The starting design was an 82-residue, three-helix minibinder that lay with its first two helices against a largely helical face of the bacterial small ribosomal subunit protein uS15. All structures and binding changes described here were predicted by computation, not observed experimentally.

Target sequence: MPYTGSKQEAIETLQNHEFDTGSTEVQIGVLTTRIVHLTEHLREHKHDHHSRRGLLKLVGKRGSLLRYLREKNPDRYSQVVTTLELRR

Starting design: SLDERIWEKFLELFLETMEAIAGFIETLETADEIYEWFEEILEEGIEQMSKGYNRSDVEKVVEKYKDELYKIFLEFIKKLKQ

Co-folded model of the target and the binder:
Amino acid sequence: MPYTGSKQEAIETLQNHEFDTGSTEVQIGVLTTRIVHLTEHLREHKHDHHSRRGLLKLVGKRGSLLRYLREKNPDRYSQVVTTLELRR
Amino acid sequence: SLDERIWEKFLELFLETMEAIAGFIETLETADEIYEWFEEILEEGIEQMSKGYNRSDVEKVVEKYKDELYKIFLEFIKKLKQ
């Protein structure tokens, strides 16, 4: 039985810092939440071209922030990637 | 060379994007769906690269390697469905 919090709880933990909009980690968490929700939407609405484009833009922005974080603070990058269960 | 640098960076972005949406990509079934998403992923990568490179230079490299990128995309989908 998994004991640790869910991926959604991990995302919410990062979002609890959303009032610090300058934090790269907070932005990555918000983007991850949006990506998860939009991915679920597209599974049922595959021909929604606006959502398709939106998903790819969010993924690109998150990728840029992750690369920035890895360069500036590799330890925090590793923690964020593990916490959010992100693939590289 | 410029082309080699563009190719290396583009391939990195391409792989990152596929992995980031792997949960969705594995649901693609028809050839039309697969190709449509492939083209959208290429366009987003081109847009990202165009922030640092001349867009025409990026497009030429992507077109040169488009068949290889498509094979990579198909292999990725195949692995996800195993």

The site consisted of a hydrophobic patch surrounded by basic residues. From binder helix 1, T17 and A20 rested on target V59, I21 on target L55 and F24 on target L42, while G23 and T27 made backbone hydrogen bonds to target R43 and K46. From helix 2, W37 spanned target L42, R52 and L56, with I41 also against that last leucine. Around them, binder E16, E36, E44 and E47 formed salt bridges with target R52, R53, K57 and R67. Each mutant carried substitutions in the binder and was compared with the baseline, the best design up to that point.

## Mutant 1: N54K

The N54K mutant was built from the starting design and was predicted to bind neither more strongly nor more weakly. Neither side chain made a lasting target contact from this loop position, so the added charge probably had little to act on. The baseline was unchanged.

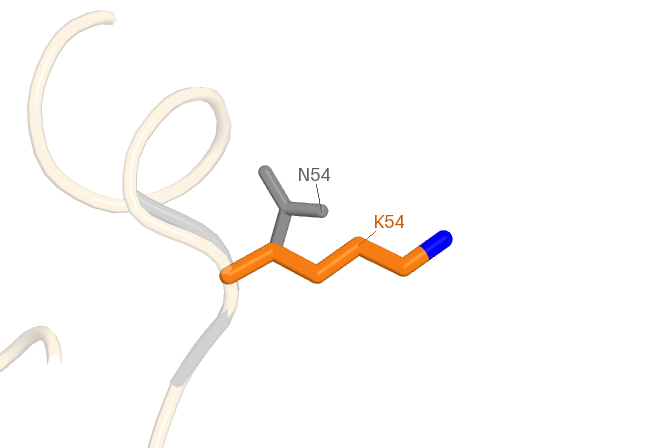
Binder substitution N54K, with the old side chain in gray and the new in orange; target residues, blue in the close-ups, are too distant to appear here. In every panel, a dashed line is a polar contact in that particular model; the discussion ignores those that don't recur across predictions.

## Mutant 2: E12I/E19D/E44D

With E12I/E19D/E44D, the complex was expected to be about as stable as before. In helix 1, I12 lost a marginal contact with target R70, and D19 grazed only target R88 where glutamate had also reached R87. In helix 2, the shorter D44 stayed against target L56 but lost the salt bridge to target K57, and binder Q48 left target G60. These contacts appeared collectively dispensable, and the substitutions were not retained.

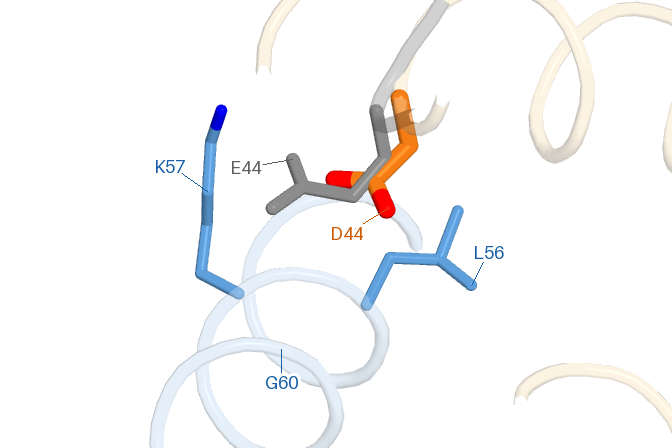
Binder substitution E44D beside target L56, K57 and G60.

## Mutant 3: W37F/E44G

Upon W37F/E44G, the complex was predicted to form far more readily. In helix 2, the smaller F37 ring kept contact with target R52 and L56 but released L42, while G44 gave up target L56 and K57. Binder F24 gained contacts with target K46 and R52, and binder E12 paired with target R67. Binder E40 and E47 lost their respective contacts with target R52 and K57.

Removing bulk from helix 2 may have let helix 1 settle more closely, although the gain could not be assigned to either substitution alone. Both entered the new baseline.

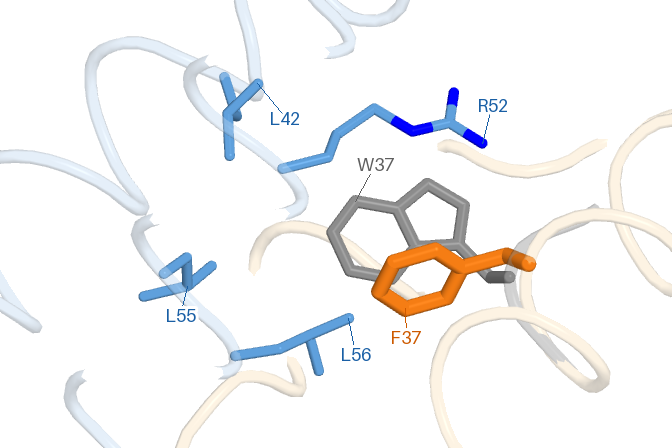
Binder substitution W37F among target L42, R52, L55 and L56.

## Mutant 4: G23R/E33Q/I41P

The G23R/E33Q/I41P mutant, built from this baseline, was modelled as a far weaker binder. Previously, the G23 backbone had bonded to target R43, E33 had paired with target K46, and I41 had brushed target L56. The mutant could not be placed reliably, leaving its contacts unknown. Proline may have disrupted helix 2, arginine may have been repelled by target R43, and glutamine could not sustain a salt bridge. These effects were not separable, and the mutant was discarded.

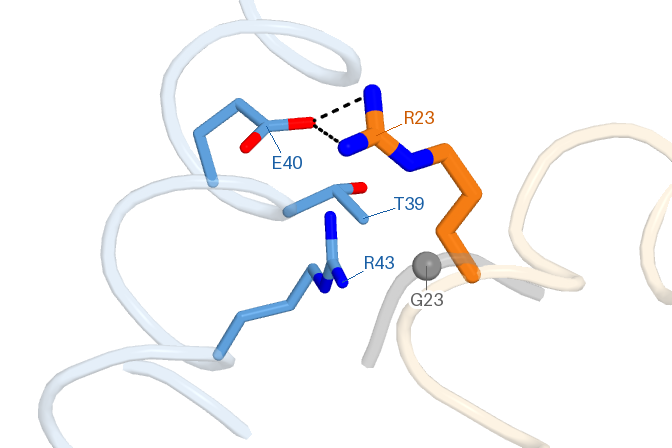
Binder substitution G23R with the target's T39, E40 and R43.

## Mutant 5: E16D/E26D

When the binder acquired E16D/E26D, the computed stability of the complex hardly changed. Both helix 1 acids became shorter. D16 formed a salt bridge with target R88 in place of a faint contact with target G63, whereas D26 only grazed its former salt-bridge partner, target R43. The gain may have offset the loss, and the baseline stood.

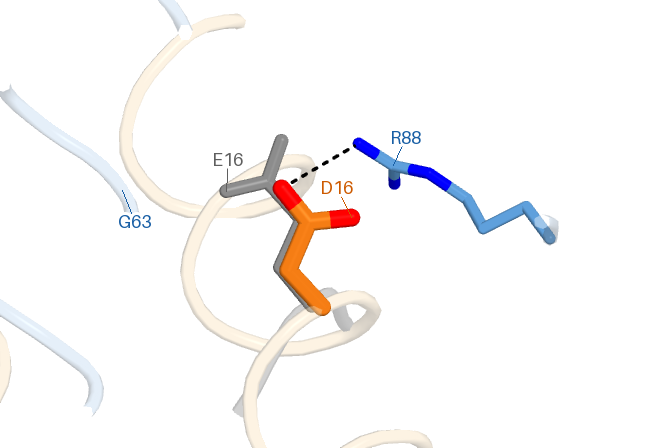
Binder substitution E16D near target G63 and R88.

## Mutant 6: G23S

Upon G23S, the modelled complex formed more readily. Serine preserved the backbone hydrogen bond from helix 1 to target R43, and binder E33 came to rest against target H47. Serine is less flexible than glycine and may have steadied the helix, but the local contacts did not explain the gain. S23 was carried forward.

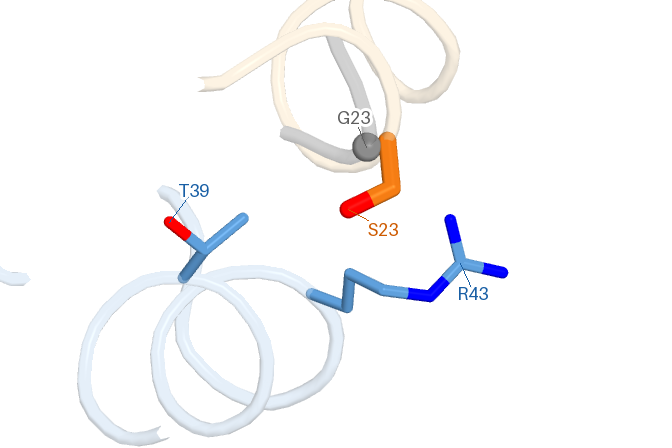
Binder substitution G23S beside target T39 and R43.

## Mutant 7: L13I

Built from the updated baseline, the L13I mutant had about the same predicted affinity. Leucine had lightly touched target G60 and R67 from helix 1, and isoleucine reached only the latter. Binder E40 gained a hydrogen bond to target H49. So loose a contact probably discriminated little between the two isomers, and leucine was kept.

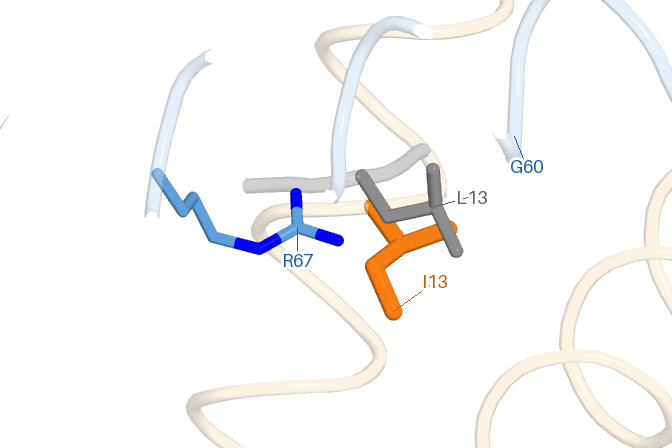
Binder substitution L13I near target G60 and R67.

## Mutant 8: F24I/L28K

With F24I/L28K, the complex was expected to be far less stable. F24 had nestled among target L42, K46 and R52, while loop residue L28 had skimmed target K46. No dependable bound arrangement emerged for the mutant. Isoleucine may have failed to fill the space left by the ring, and lysine placed a positive charge near a target lysine. Either could have contributed, and neither was kept.

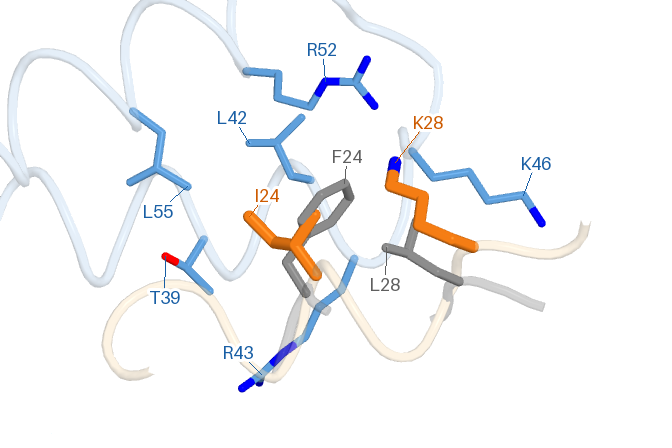
Binder substitutions F24I/L28K with target T39, L42, R43, K46, R52 and L55.

## Mutant 9: G44A

After G44A, the complex was predicted to form about as readily. The new methyl group on helix 2 reached target L56, whereas glycine had made no persistent contact. There was apparently room for a small side chain but little benefit from it, and G44 remained.

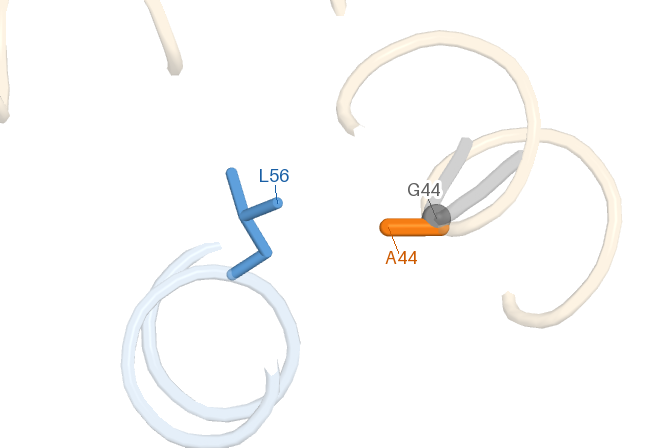
Binder substitution G44A next to target L56.

## Mutant 10: L13R/I21T/S23G

The L13R/I21T/S23G mutant was predicted to be a stronger binder than the baseline. All three positions lay in helix 1. R13 lay against target R67, which leucine had only brushed, despite their like charges. T21 kept the contact with target L55, and the restored G23 kept the backbone bond to target R43. Binder E40 gained a hydrogen bond to target H49, while binder F37 withdrew from target R52.

Arginine side chains can stack, which may have offset their repulsion, but the contacts gave no clear explanation and no substitution could be credited individually. The three together defined the new baseline.

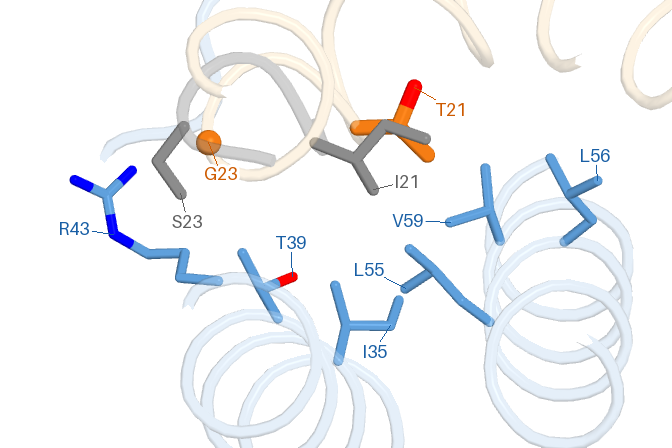
Binder substitutions I21T/S23G with target I35, T39, R43, L55, L56 and V59.

## Mutant 11: E12D/E33L

Once the binder acquired E12D/E33L, the modelled complex was about as stable as before. The shorter D12 lost the salt bridge from helix 1 to target R70. In helix 2, L33 touched target K46 and H47 but could not pair with the lysine as glutamate had. Binder T27 and E40 lost hydrogen bonds, while binder F37 and I41 gained contacts with target R52 and L56. Packing may have compensated for the polar losses, and the baseline was retained.

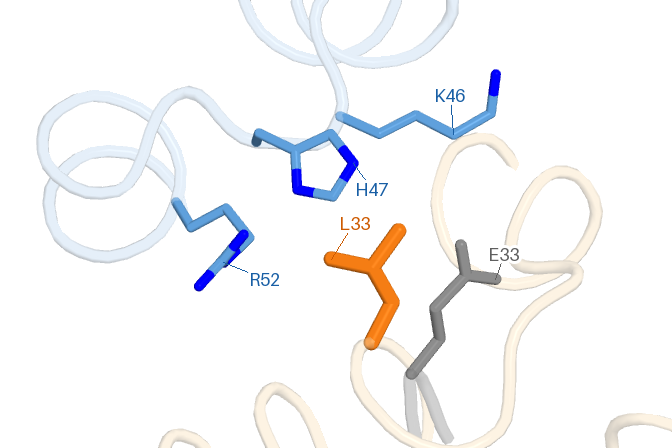
Binder substitution E33L beside target K46, H47 and R52.

## Mutant 12: E36N

Upon E36N, the complex was computed to form about as readily. The neutral amide reduced a salt bridge from helix 2 to target R52 to a glancing contact, while binder F37 returned to that arginine. The bridge thus seemed replaceable, but N36 was not adopted.

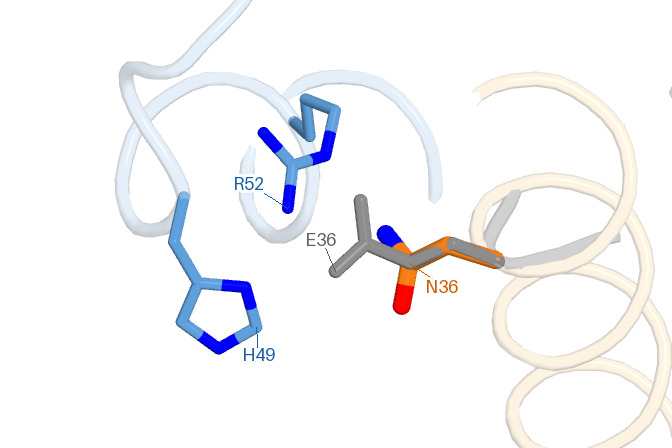
Binder substitution E36N near target H49 and R52.

## Mutant 13: E16Q/G23E

The E16Q/G23E mutant was modelled as neither stronger nor weaker in binding than the baseline. In helix 1, Q16 exchanged the salt bridge with target R67 for faint contacts with target V59, G63, R67 and R88. E23 grazed target T39 and R43 without the earlier backbone bond. Binder E26 and E40 lost polar links to target R43 and H49, and binder A22 met target R87. The contacts did not explain why these losses were tolerated. Neither substitution was kept.

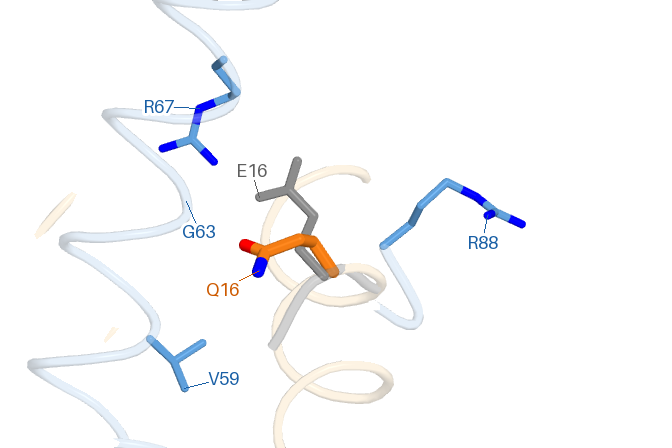
Binder substitution E16Q among target V59, G63, R67 and R88.

## Mutant 14: E12Q/F24M/F37I

With E12Q/F24M/F37I, the complex was expected to be less stable. Q12 lost the salt bridge to target R70. M24 kept target L42 and R52 but exchanged K46 for L55 and L56, while I37 contacted target R52 instead of L56. Despite new contacts from binder T21, E29 and E33, binder G23 and T27 lost their hold on target R43. Removing both aromatic rings may have shifted helix 1, though no single cause was isolated. The baseline stood.

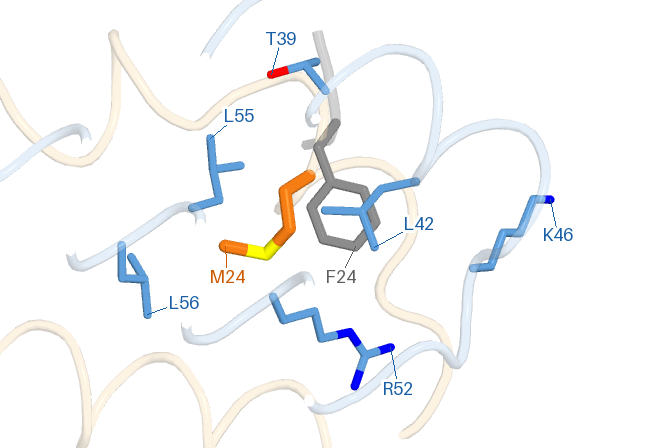
Binder substitution F24M with target T39, L42, K46, R52, L55 and L56.

## Mutant 15: F24D

Upon F24D, the complex was predicted to form far less readily. Aspartate abandoned target L42, K46 and R52, instead hydrogen bonding to target T39 and touching L55. Binder G23, E26 and T27 all lost interactions with target R43, which new contacts from binder E29 and F37 evidently did not offset.

This single substitution isolated the importance of F24, which was retained. Although lined partly by basic residues, its pocket probably presented their aliphatic stems, suiting a broad nonpolar ring better than a small charged group that is costly to bury.

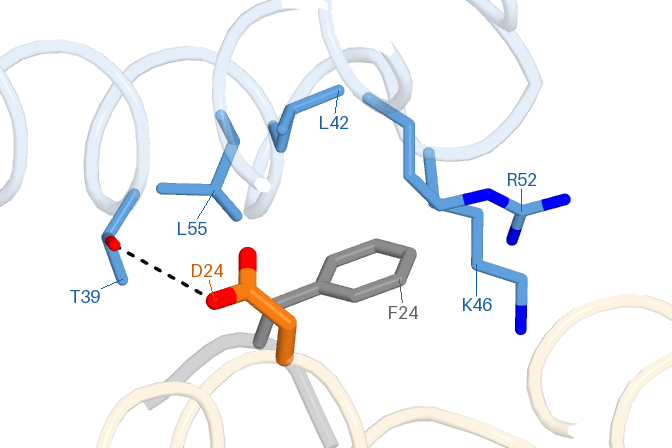
Binder substitution F24D with target T39, L42, K46, R52 and L55.

## Mutant 16: F24Q/E40S/L80I

The F24Q/E40S/L80I mutant was computed to be a far weaker binder than the baseline. Q24 hydrogen bonded to the target T39 backbone and touched target L42 and L55, but lost K46 and R52. In helix 2, S40 gave up the hydrogen bond to target H49 and the salt bridge to target R52. Position 80, in helix 3, made no lasting contact before or after. The result fitted a need for a nonpolar ring at position 24, although the other substitutions may have contributed. None was retained.

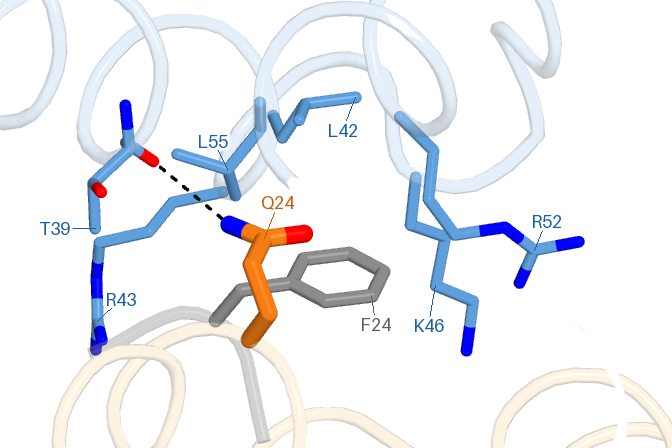
Binder substitution F24Q with target T39, L42, R43, K46, R52 and L55.

## Mutant 17: G23D/E40S/Q48Y

When the binder acquired G23D/E40S/Q48Y, the predicted complex became less stable. D23 lost the backbone bond to target R43 and only skimmed T39. S40 hydrogen bonded to target R52 in place of the salt bridge and no longer bonded to target H49. In helix 2, the bulky Y48 left target G60 for a slight contact with R67. Although some contacts formed elsewhere, binder E12, R13 and T17 disengaged from target R70, R67 and V59, suggesting that the start of helix 1 had loosened. The cause remained unresolved, and the mutant was discarded.

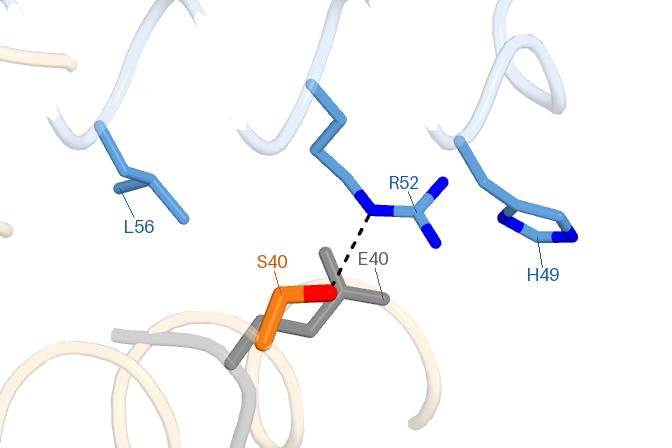
Binder substitution E40S near target H49, R52 and L56.

## The final design and the preferences of the target

The best design was mutant 10, which differed from the start by L13R/I21T/W37F/E44G. It was predicted to bind far more strongly than the starting design, and its interface was modelled with confidence.

Final design: SLDERIWEKFLERFLETMEATAGFIETLETADEIYEFFEEILEGGIEQMSKGYNRSDVEKVVEKYKDELYKIFLEFIKKLKQ

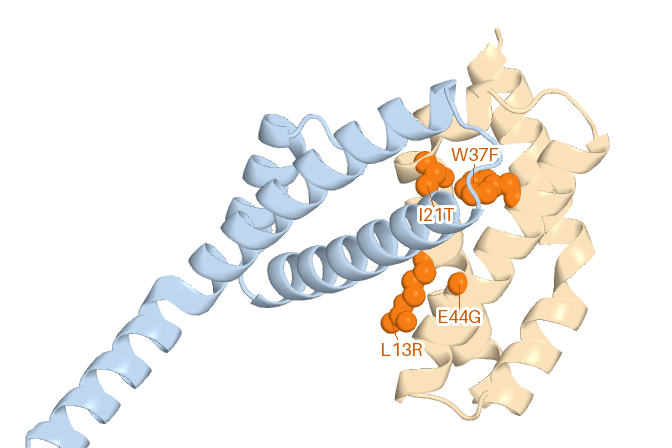
The final complex, with the target in pale blue, the binder in pale orange and the side chains that differ from the start as orange spheres.

The predictions favored an interface anchored by binder F24, with its ring among target L42, K46 and R52. Every mutant that replaced it fared worse. Along helix 1, the compact T17, A20 and T21 covered target V59 and L55, while T27 and a glycine or serine at position 23 offered backbone hydrogen bonds to target K46 and R43. On helix 2, the favored combination was phenylalanine at position 37, against target L56, with glycine at position 44, where alanine served about equally well.

Around this core, binder E12, E16, E26, E33, E36 and E40 complemented the basic rim of the target. Several of their salt bridges could be lost at little predicted cost, and binder R13 was accommodated beside a like charge, so fit appeared to matter more than any one charge pair. The predictions argued most clearly against replacing F24, particularly with a small charged residue. Less certainly, because the substitutions came in groups, they disfavored proline within helix 2 together with arginine at position 23, and combinations that shortened binder E40 to serine.